# A minibinder against a Streptomyces I36 peptidase inhibitor

The site on this target, a Streptomyces protein of peptidase inhibitor family I36, mixes exposed backbone with aromatic, small polar and charged side chains. A binder has to cover the greasy parts while making up for the hydrogen bonds to water that the polar parts give up. Nothing here was measured: the structures and all changes in binding are a model's predictions.

Target sequence: MNLRRKSAVTLSTLALAFAGIATTATPAAAIGGCPSGKLCLYEGTNFTSLTFTSASTKLCFDLASFGNGFQNGVRSYVNNLPVKAEVFHRINSSTIVLDGTISPGGSSSNTGSTTFGASGVVCTGGAR

Starting binder, 64 residues: QLSADYGFGLKGKSPKEQLKLLLEYRKQAKKYGTSPEEFRDAIIEFYPKFYKKYKKEIEAIVNQ

Structure prediction before any mutation:
């Protein structure tokens, strides 16, 4: 049972104006378990090893500072932000290279690349 | 090829180094139009204990 309800009890339950049925739709399952309003980057394919999440819509983040540093890249992703996310891999301490842009609502279960975002940076909302 | 952005990440650094990097990140974020509130919210999202402990210093940085 995907609903927890009991609401079937009566009485001056102040609480509850359950006049209408809440046909409680179970919430649609979020792809990859990524919360609404967040960007989620995974170190594994198929939404495994969720390593970075953020609600920020205009910042850059050093991916090397999260999890195992995304040393083998961003291997899956979900962008539940209302803005794009640009993903860069790092060539050396001073140089990053753009790998791609994740549109709002975009997701991938497998980026197909161990260099996509590797030890790199993600920037939301055109921050850069 | 772009120059590396410093990106927002403080893992593995002493508090003095973290505050110094945060100042550098704020200057960069300000150049591309990030609001003080958005910058603060990111610090709270990722480093809530650090924000609580160094709130006065961090607020001075955020509001520059």
């Amino acid at each position: 049972m995907n609903l927890r309800r009991k609401s079937a009890v009566t009485l001056s339950t102040l609480a509850l104006a359950f006049a209408g049925i809440a046909t409680t739709a179970t919430p649609a399952a979020a792809i990859g378990g990524c919360p609404s309003g967040k960007l989620c980057l995974y170190e594994g394919t198929n939404f495994t090893s969720l390593t970075f999440t953020s609600a920020s819509t205009k910042l850059c983040f050093d991916l090397a500072s999260f999890g195992n540093g995304f040393q083998n890249g961003v291997r899956s992703y979900v962008n539940n932000l209302p803005v794009k996310a640009e993903v860069f891999h790092r060539i050396n301490s001073s140089t990053i290279v753009l790998d791609g842009t994740i549109s709002p609502g975009g997701s991938s279960s497998n980026t197909g690349s161990t260099t996509f975002g590797a030890s790199g940076v993600v920037c939301t909302g055109g921050a850069r | 090829q772009l120059s590396a952005d410093y990106g927002f990440g403080l893992k593995g650094k002493s508090p003095k180094e973290q505050l110094k990097l945060l100042l550098e990140y704020r200057k960069q974020a300000k150049k591309y139009g990030t609001s003080p509130e958005e910058f603060r919210d990111a610090i709270i999202e990722f480093y809530p204990k650090f924000y609580k402990k160094y709130k006065k210093e961090i607020e001075a940085i955020v509001n520059q």

Each step makes one replacement in the parent, meaning the best design so far.

## Around the target's Lys58 loop

The first step changes Glu38 to Ser in the binder's second helix. The glutamate hydrogen-bonds to target Thr57 and to the backbone of Thr57 and Lys58, and rests against Lys58. Predicted affinity falls sharply. The model cannot place this binder reliably, so there are no new contacts to interpret and the cause stays open.

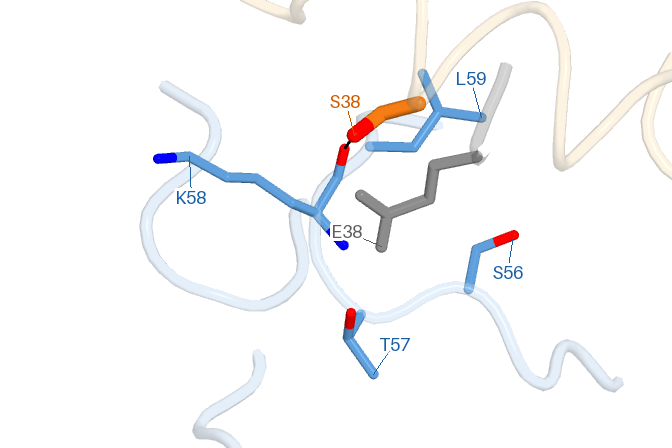
Glu38 to Ser, with the old side chain in gray, the new one in orange, and target Ser56, Thr57, Lys58 and Leu59 in blue. Dashes in these pictures mark polar contacts in a single prediction; the text counts only contacts that most of the models share.

Next comes Gly7 to Ile in the binder's N-terminal loop, where the glycine grazes target Cys60, Phe61 and Asp62. Predicted affinity falls. Isoleucine keeps only a faint contact with Cys60, so in this parent the branched side chain seems to constrain the loop without adding useful packing.

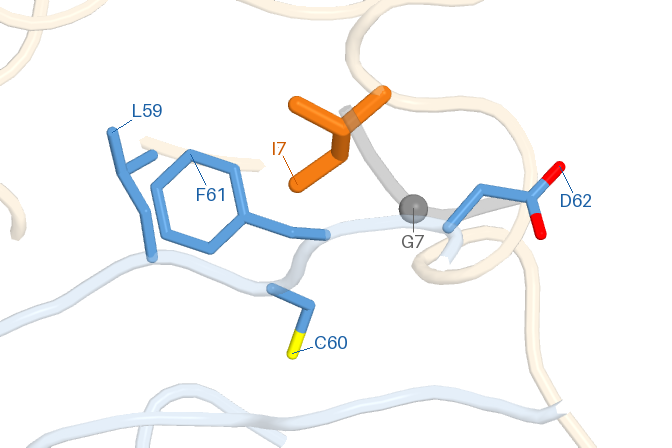
Gly7 to Ile, beside target Leu59, Cys60, Phe61 and Asp62.

In the binder's first helix, the replacement is Tyr32 to Trp. The tyrosine lies against target Cys60, Ala127 and Arg128, and its backbone hydrogen-bonds to Lys58. Predicted affinity rises, and Trp32 is carried forward. Tryptophan keeps those contacts, reaches Leu59 and adds a hydrogen bond to the Arg128 backbone. Elsewhere, binder Tyr6 meets target Ile96 and binder Thr34 settles against Lys58. The indole probably helps by combining a broader face with a well-placed donor.

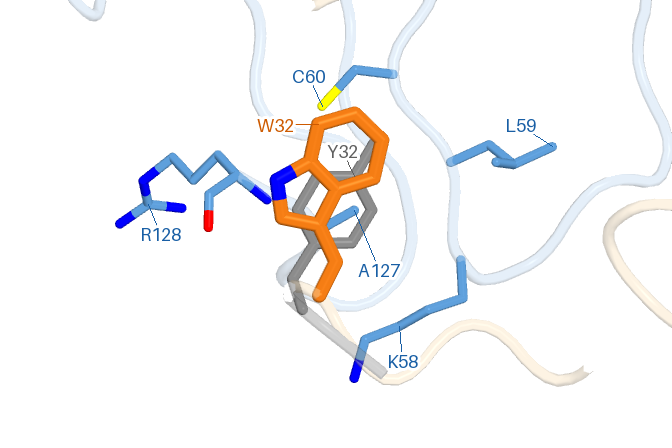
Tyr32 to Trp, among target Lys58, Leu59, Cys60, Ala127 and Arg128.

## Along the binder's second helix

Glu45 to Leu replaces a binder residue that forms a salt bridge with target Lys38, packs against Ser54, and hydrogen-bonds to Ser54 and the Ala55 backbone. The result is a large fall in predicted affinity. No dependable binding geometry emerges, so it is only a guess that a bulky hydrocarbon suits this polar patch poorly.

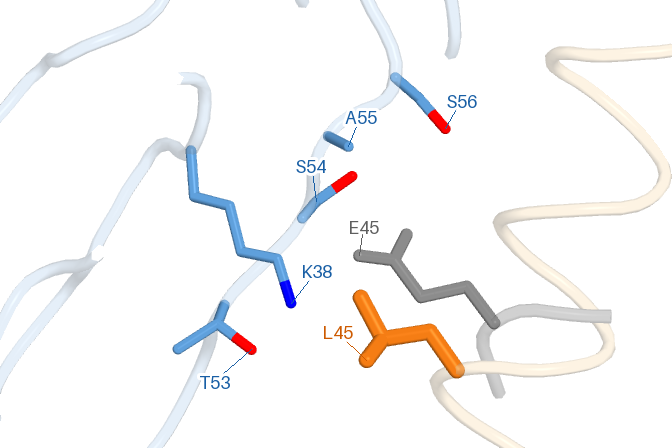
Glu45 to Leu, near target Lys38, Ser54 and Ala55.

Back along the helix, the step is Glu38 to Ala. In the current parent the glutamate touches target Ser56 and Thr57 and hydrogen-bonds to the backbone of Thr57 and Lys58. Predicted affinity holds about level, and the parent stays. Alanine only brushes Leu59, and binder Thr34 loses its packing on Lys58. The glutamate's bonds thus look dispensable here, and their loss is a doubtful explanation for the serine result, although that came from a different parent.

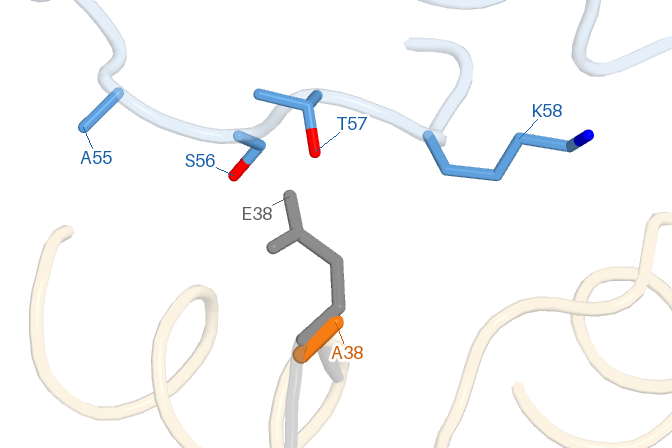
Glu38 to Ala, beside target Ala55, Ser56, Thr57 and Lys58.

Phe46 to His alters a binder ring that sits among target Phe52, Ser54, Phe61 and Phe66. Predicted affinity rises, making this the new parent. Histidine has the same neighbours, and the differences appear elsewhere: binder Phe8 gains backbone pairing with target Cys60 and Asp62, and the backbone of binder Lys11 bonds to Ser65. Binder Leu2 and Tyr6 lose packing on Ile96 and Cys60 respectively, and Glu45 loses its hydrogen bond to Ser54. A smaller, more polar ring may let the binder seat better, but the local contacts do not explain the gain.

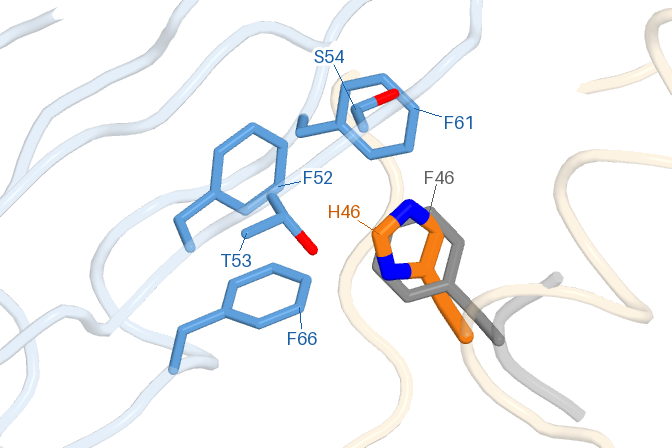
Phe46 to His, among target Phe52, Ser54, Phe61 and Phe66.

## The target's C-terminal end and the binder's N-terminal loop

The next replacement is Trp32 to Glu. The binder's tryptophan spans target Lys58, Leu59, Cys60, Ala127 and Arg128, with hydrogen bonds to Lys58 and Arg128. Predicted affinity falls steeply. Glutamate retains just the backbone bond to Lys58 and packing on Arg128, while binder Lys11 loses its backbone bond to Ser65. Even with basic neighbours, a negative charge apparently cannot stand in for the ring's surface.

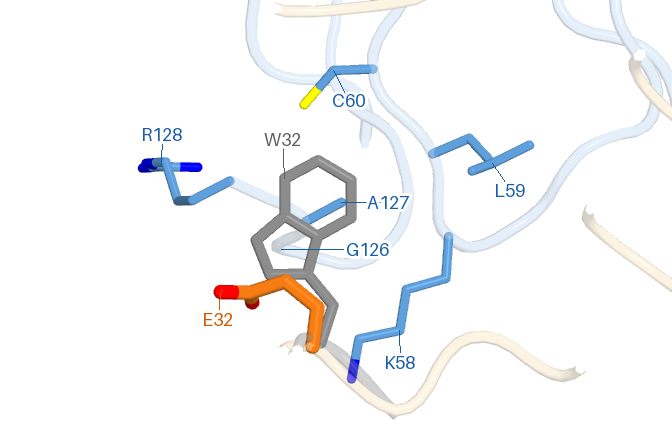
Trp32 to Glu, with target Lys58, Leu59, Cys60, Ala127 and Arg128.

At the binder's N-terminus, Gln1 to Ile changes a residue with no lasting target contact. Predicted affinity is essentially unchanged, and Gln1 stays. Isoleucine skims target Ile96, and binder Ala4 picks up packing on Ser94. The chain end is probably too loosely held for extra hydrophobic surface to count.

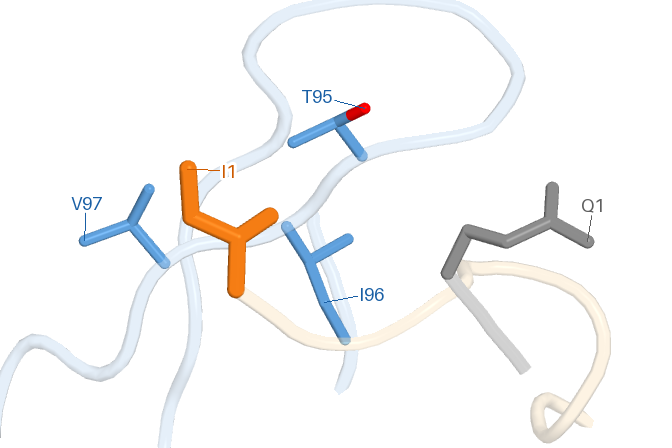
Gln1 to Ile, with the old binder laid onto the new pose, near target Thr95, Ile96 and Val97.

Trp32 to Arg again exchanges the indole that bridges the target's Lys58 to Cys60 stretch and its C-terminal end. Predicted affinity falls far below the parent's. Arginine lies against Ala127 and Arg128 and bonds to the Ala127 backbone, but lets go of Lys58, Leu59 and Cys60. Nearby positive charges may repel it, though the losses with both charges point more simply to a need for a broad aromatic face.

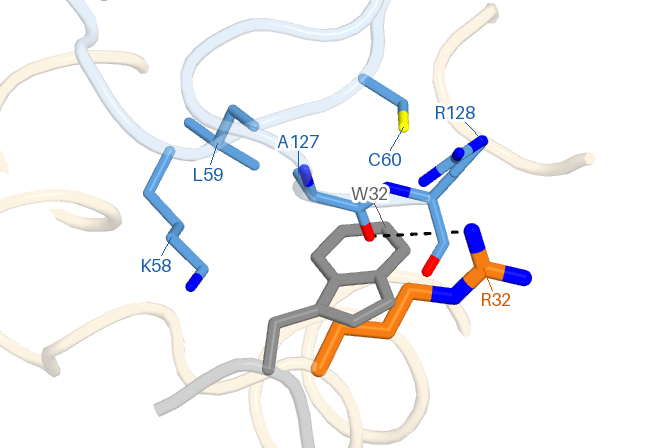
Trp32 to Arg, with target Lys58, Leu59, Cys60, Ala127 and Arg128.

In the binder's loop, Phe8 to Ile changes a residue whose ring touches target Phe61 and whose backbone pairs with Cys60 and Asp62. Here predicted affinity rises, and Ile8 joins the parent. Isoleucine preserves the pairing and contacts both Leu59 and Phe61. Binder Leu2 also gains packing on Phe88 and Ile96, as does Ala4 on Ser94. Beta-branched residues favor an extended backbone, which plausibly suits a segment running along a target strand.

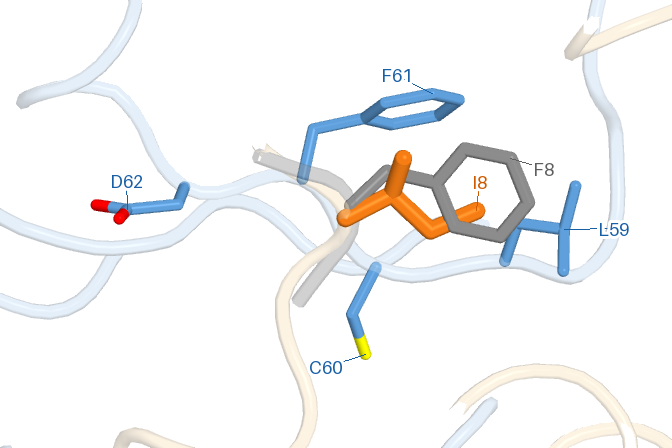
Phe8 to Ile, along target Leu59, Cys60, Phe61 and Asp62.

Next door, the step is Gly7 to Trp, where the glycine lightly touches target Cys60, Phe61, Asp62 and Val121. A large fall in predicted affinity follows. The indole packs against Cys60, Asp62, Ile96 and Val121, while binder Thr34 loses its packing on Lys58. Fitting so much bulk beside the paired backbone may cost more than the added contacts return.

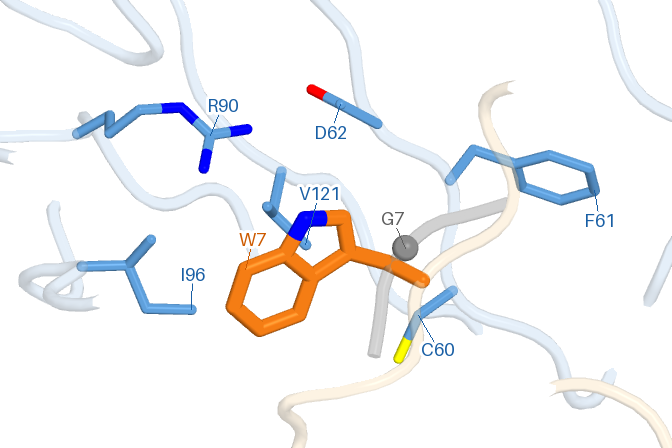
Gly7 to Trp, among target Cys60, Asp62, Arg90, Ile96 and Val121.

Further along the loop comes Leu10 to His, at a residue whose backbone hydrogen-bonds to target Ser65. Predicted affinity falls heavily. That bond gives way to a glancing contact, and although binder Phe39 gains packing on Leu59, Ala4 and Thr34 lose theirs on Ser94 and Lys58. Since the lost bond came from the backbone, the leucine side chain may serve to hold the loop in shape.

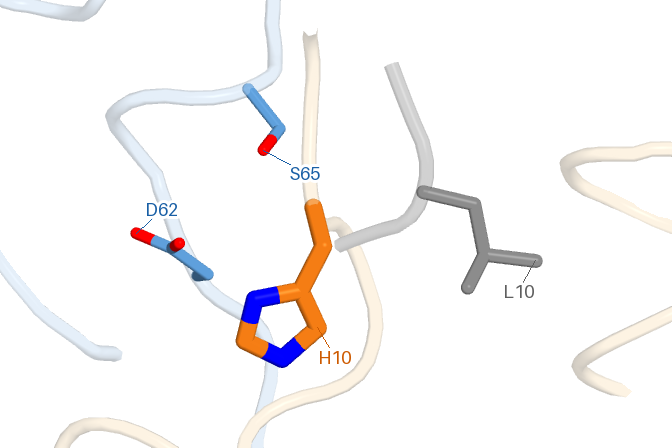
Leu10 to His, near target Asp62 and Ser65.

## Facing target Lys38 and Leu59

Glu45 to Lys changes the binder residue that pairs with target Lys38, touches Ser54 and bonds to the Ala55 backbone. Predicted affinity falls sharply. The lysine finds no stable partner, and binder Thr34 no longer packs against Lys58. Repulsion from target Lys38 is a likely contributor.

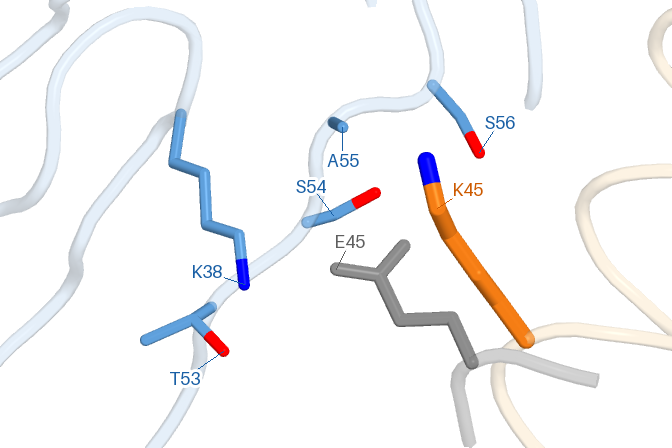
Glu45 to Lys, near target Lys38, Ser54 and Ala55.

On the same helix, Phe39 to His replaces a ring that only grazes target Leu59. Predicted affinity falls by a wide margin. Histidine actually makes fuller contact with Leu59, so the interface offers no explanation. Perhaps the phenylalanine supports the binder's own core, where a polar ring would be costly.

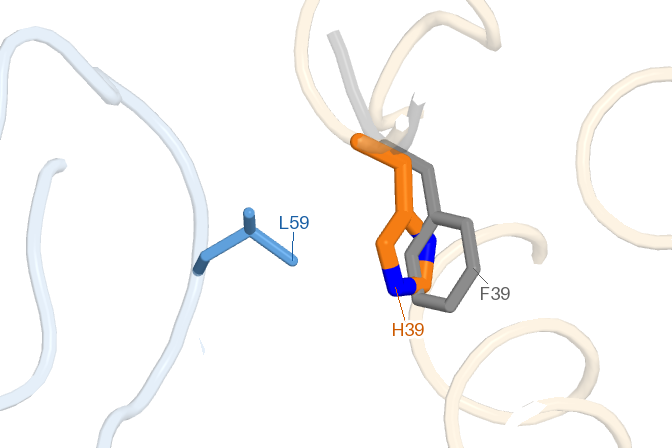
Phe39 to His, beside target Leu59.

Then comes Glu45 to Gly, at the glutamate that engages target Lys38, Ser54 and Ala55. Predicted affinity scarcely moves, and the parent keeps Glu45. Glycine makes no persistent target contact, so the salt bridge appears to bring little net benefit, as is common near solvent. The leucine and lysine results probably reflect what those side chains introduce more than the glutamate's absence.

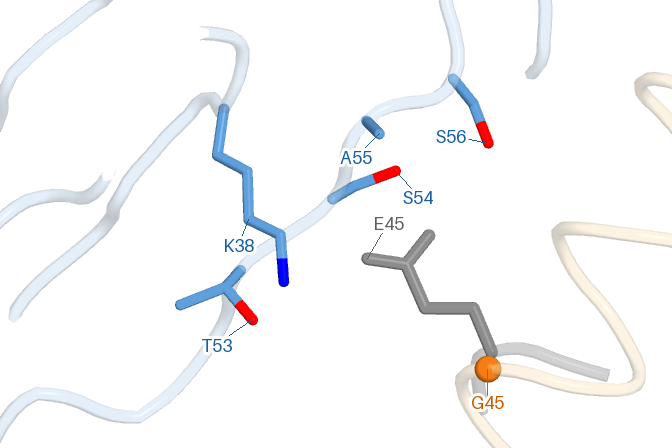
Glu45 to Gly, near target Lys38, Ser54 and Ala55.

## The binder's N-terminal loop and first helix

Gly7 to Ile returns, now in a parent carrying Ile8, Trp32 and His46, where the glycine brushes target Cys60, Phe61, Asp62 and Val121. This time predicted affinity stays about the same, and Gly7 is retained. Isoleucine packs against Phe61, Asp62 and Val121, and binder Leu2 also reaches Val121. Binder Glu45 trades its Ser54 and Ala55 contacts for a hydrogen bond to Thr53, and Ala4 loses packing on Ser94. Gains and losses may cancel, and the cost of this replacement seems to depend on the surrounding sequence.

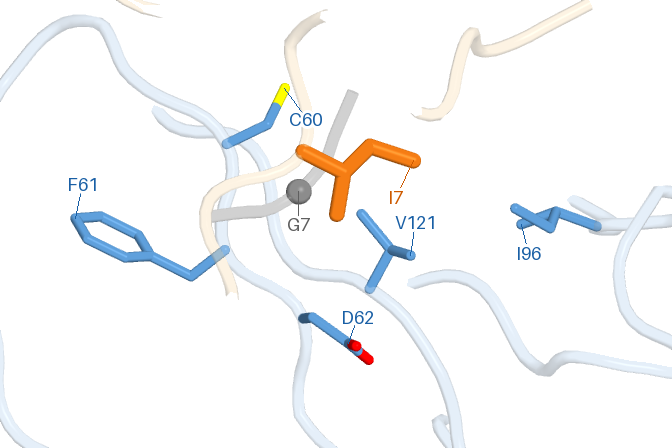
Gly7 to Ile, among target Cys60, Phe61, Asp62, Ile96 and Val121.

Leu2 to Glu changes a binder residue that lies against target Phe88, Ile96 and Arg128 and pairs with the Ile96 backbone. There is no clear change in predicted affinity, so Leu2 stays. Glutamate keeps the backbone bond and swaps the packing for a salt bridge with Arg128, apparently an even exchange.

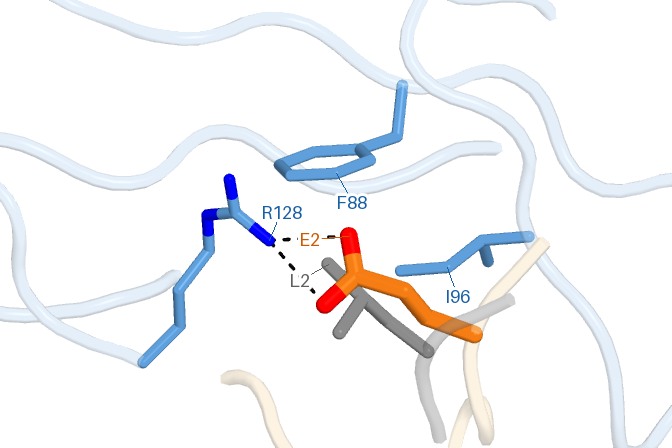
Leu2 to Glu, with target Phe88, Ile96 and Arg128.

In the binder's first helix, Ala29 to Gly alters a residue in marginal contact with target Leu59. Predicted affinity falls steeply. Glycine has no steady partner, and the binder shifts on the target: Leu2, Ala4 and Thr34 lose packing on Phe88, Ser94 and Lys58 respectively, while Glu38 gains it on Lys58. Glycine tends to destabilize helices and may loosen the one that presents Trp32.

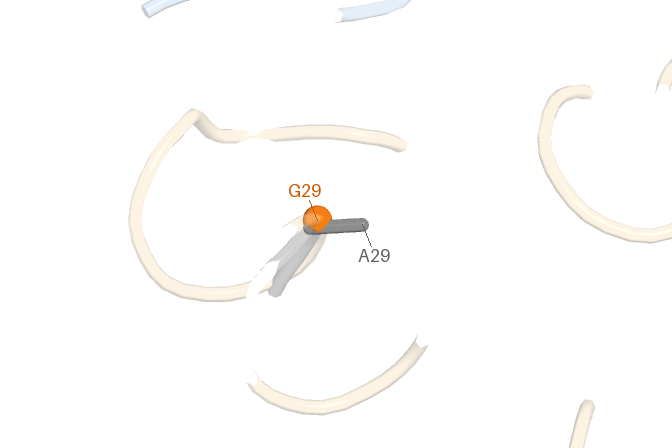
Ala29 to Gly, with the old binder laid onto the new pose and no target residue close enough to draw.

## The whole interface

The best design of the series combines Tyr32 to Trp, Phe46 to His and Phe8 to Ile. Its predicted affinity is far above that of the start, and its interface is modelled with confidence.

Final binder: QLSADYGIGLKGKSPKEQLKLLLEYRKQAKKWGTSPEEFRDAIIEHYPKFYKKYKKEIEAIVNQ

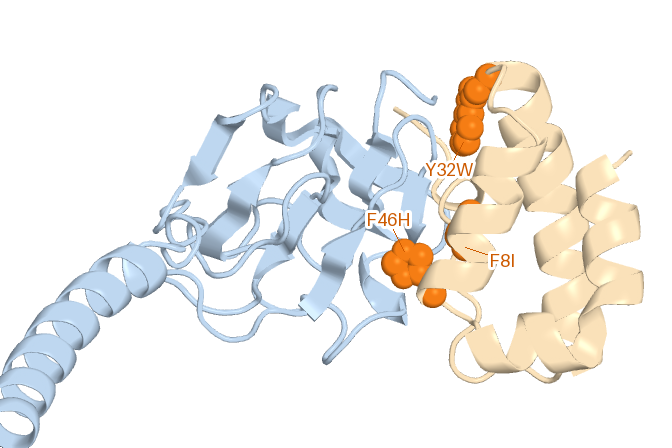
The final complex, with the target in pale blue, the binder in pale orange and the side chains that differ from the start as orange spheres.

The predictions favor a binder whose N-terminal loop satisfies exposed target backbone, with position 2 pairing with Ile96, position 4 with Ser94, and position 8 with Cys60 and Asp62. Among the side chains tried, they prefer a branched aliphatic one at 8, over target Leu59 and Phe61, and a large aromatic donor at 32, bridging Leu59 and Cys60 to Ala127 and Arg128. At 46 they prefer histidine, which sits among the target's phenylalanines and, in the final model, hydrogen-bonds to the Thr53 backbone.

Binder positions 1 and 2 show some latitude, and Ala at 38 or Gly at 45 is tolerated despite the polar contacts given up. The predictions favor keeping Leu10, Ala29 and Phe39, probably for the binder's own shape, and glycine is the safest choice at 7. They argue against a charge at 32, tryptophan at 7, leucine or lysine at 45 and, at least in the starting sequence, serine at 38.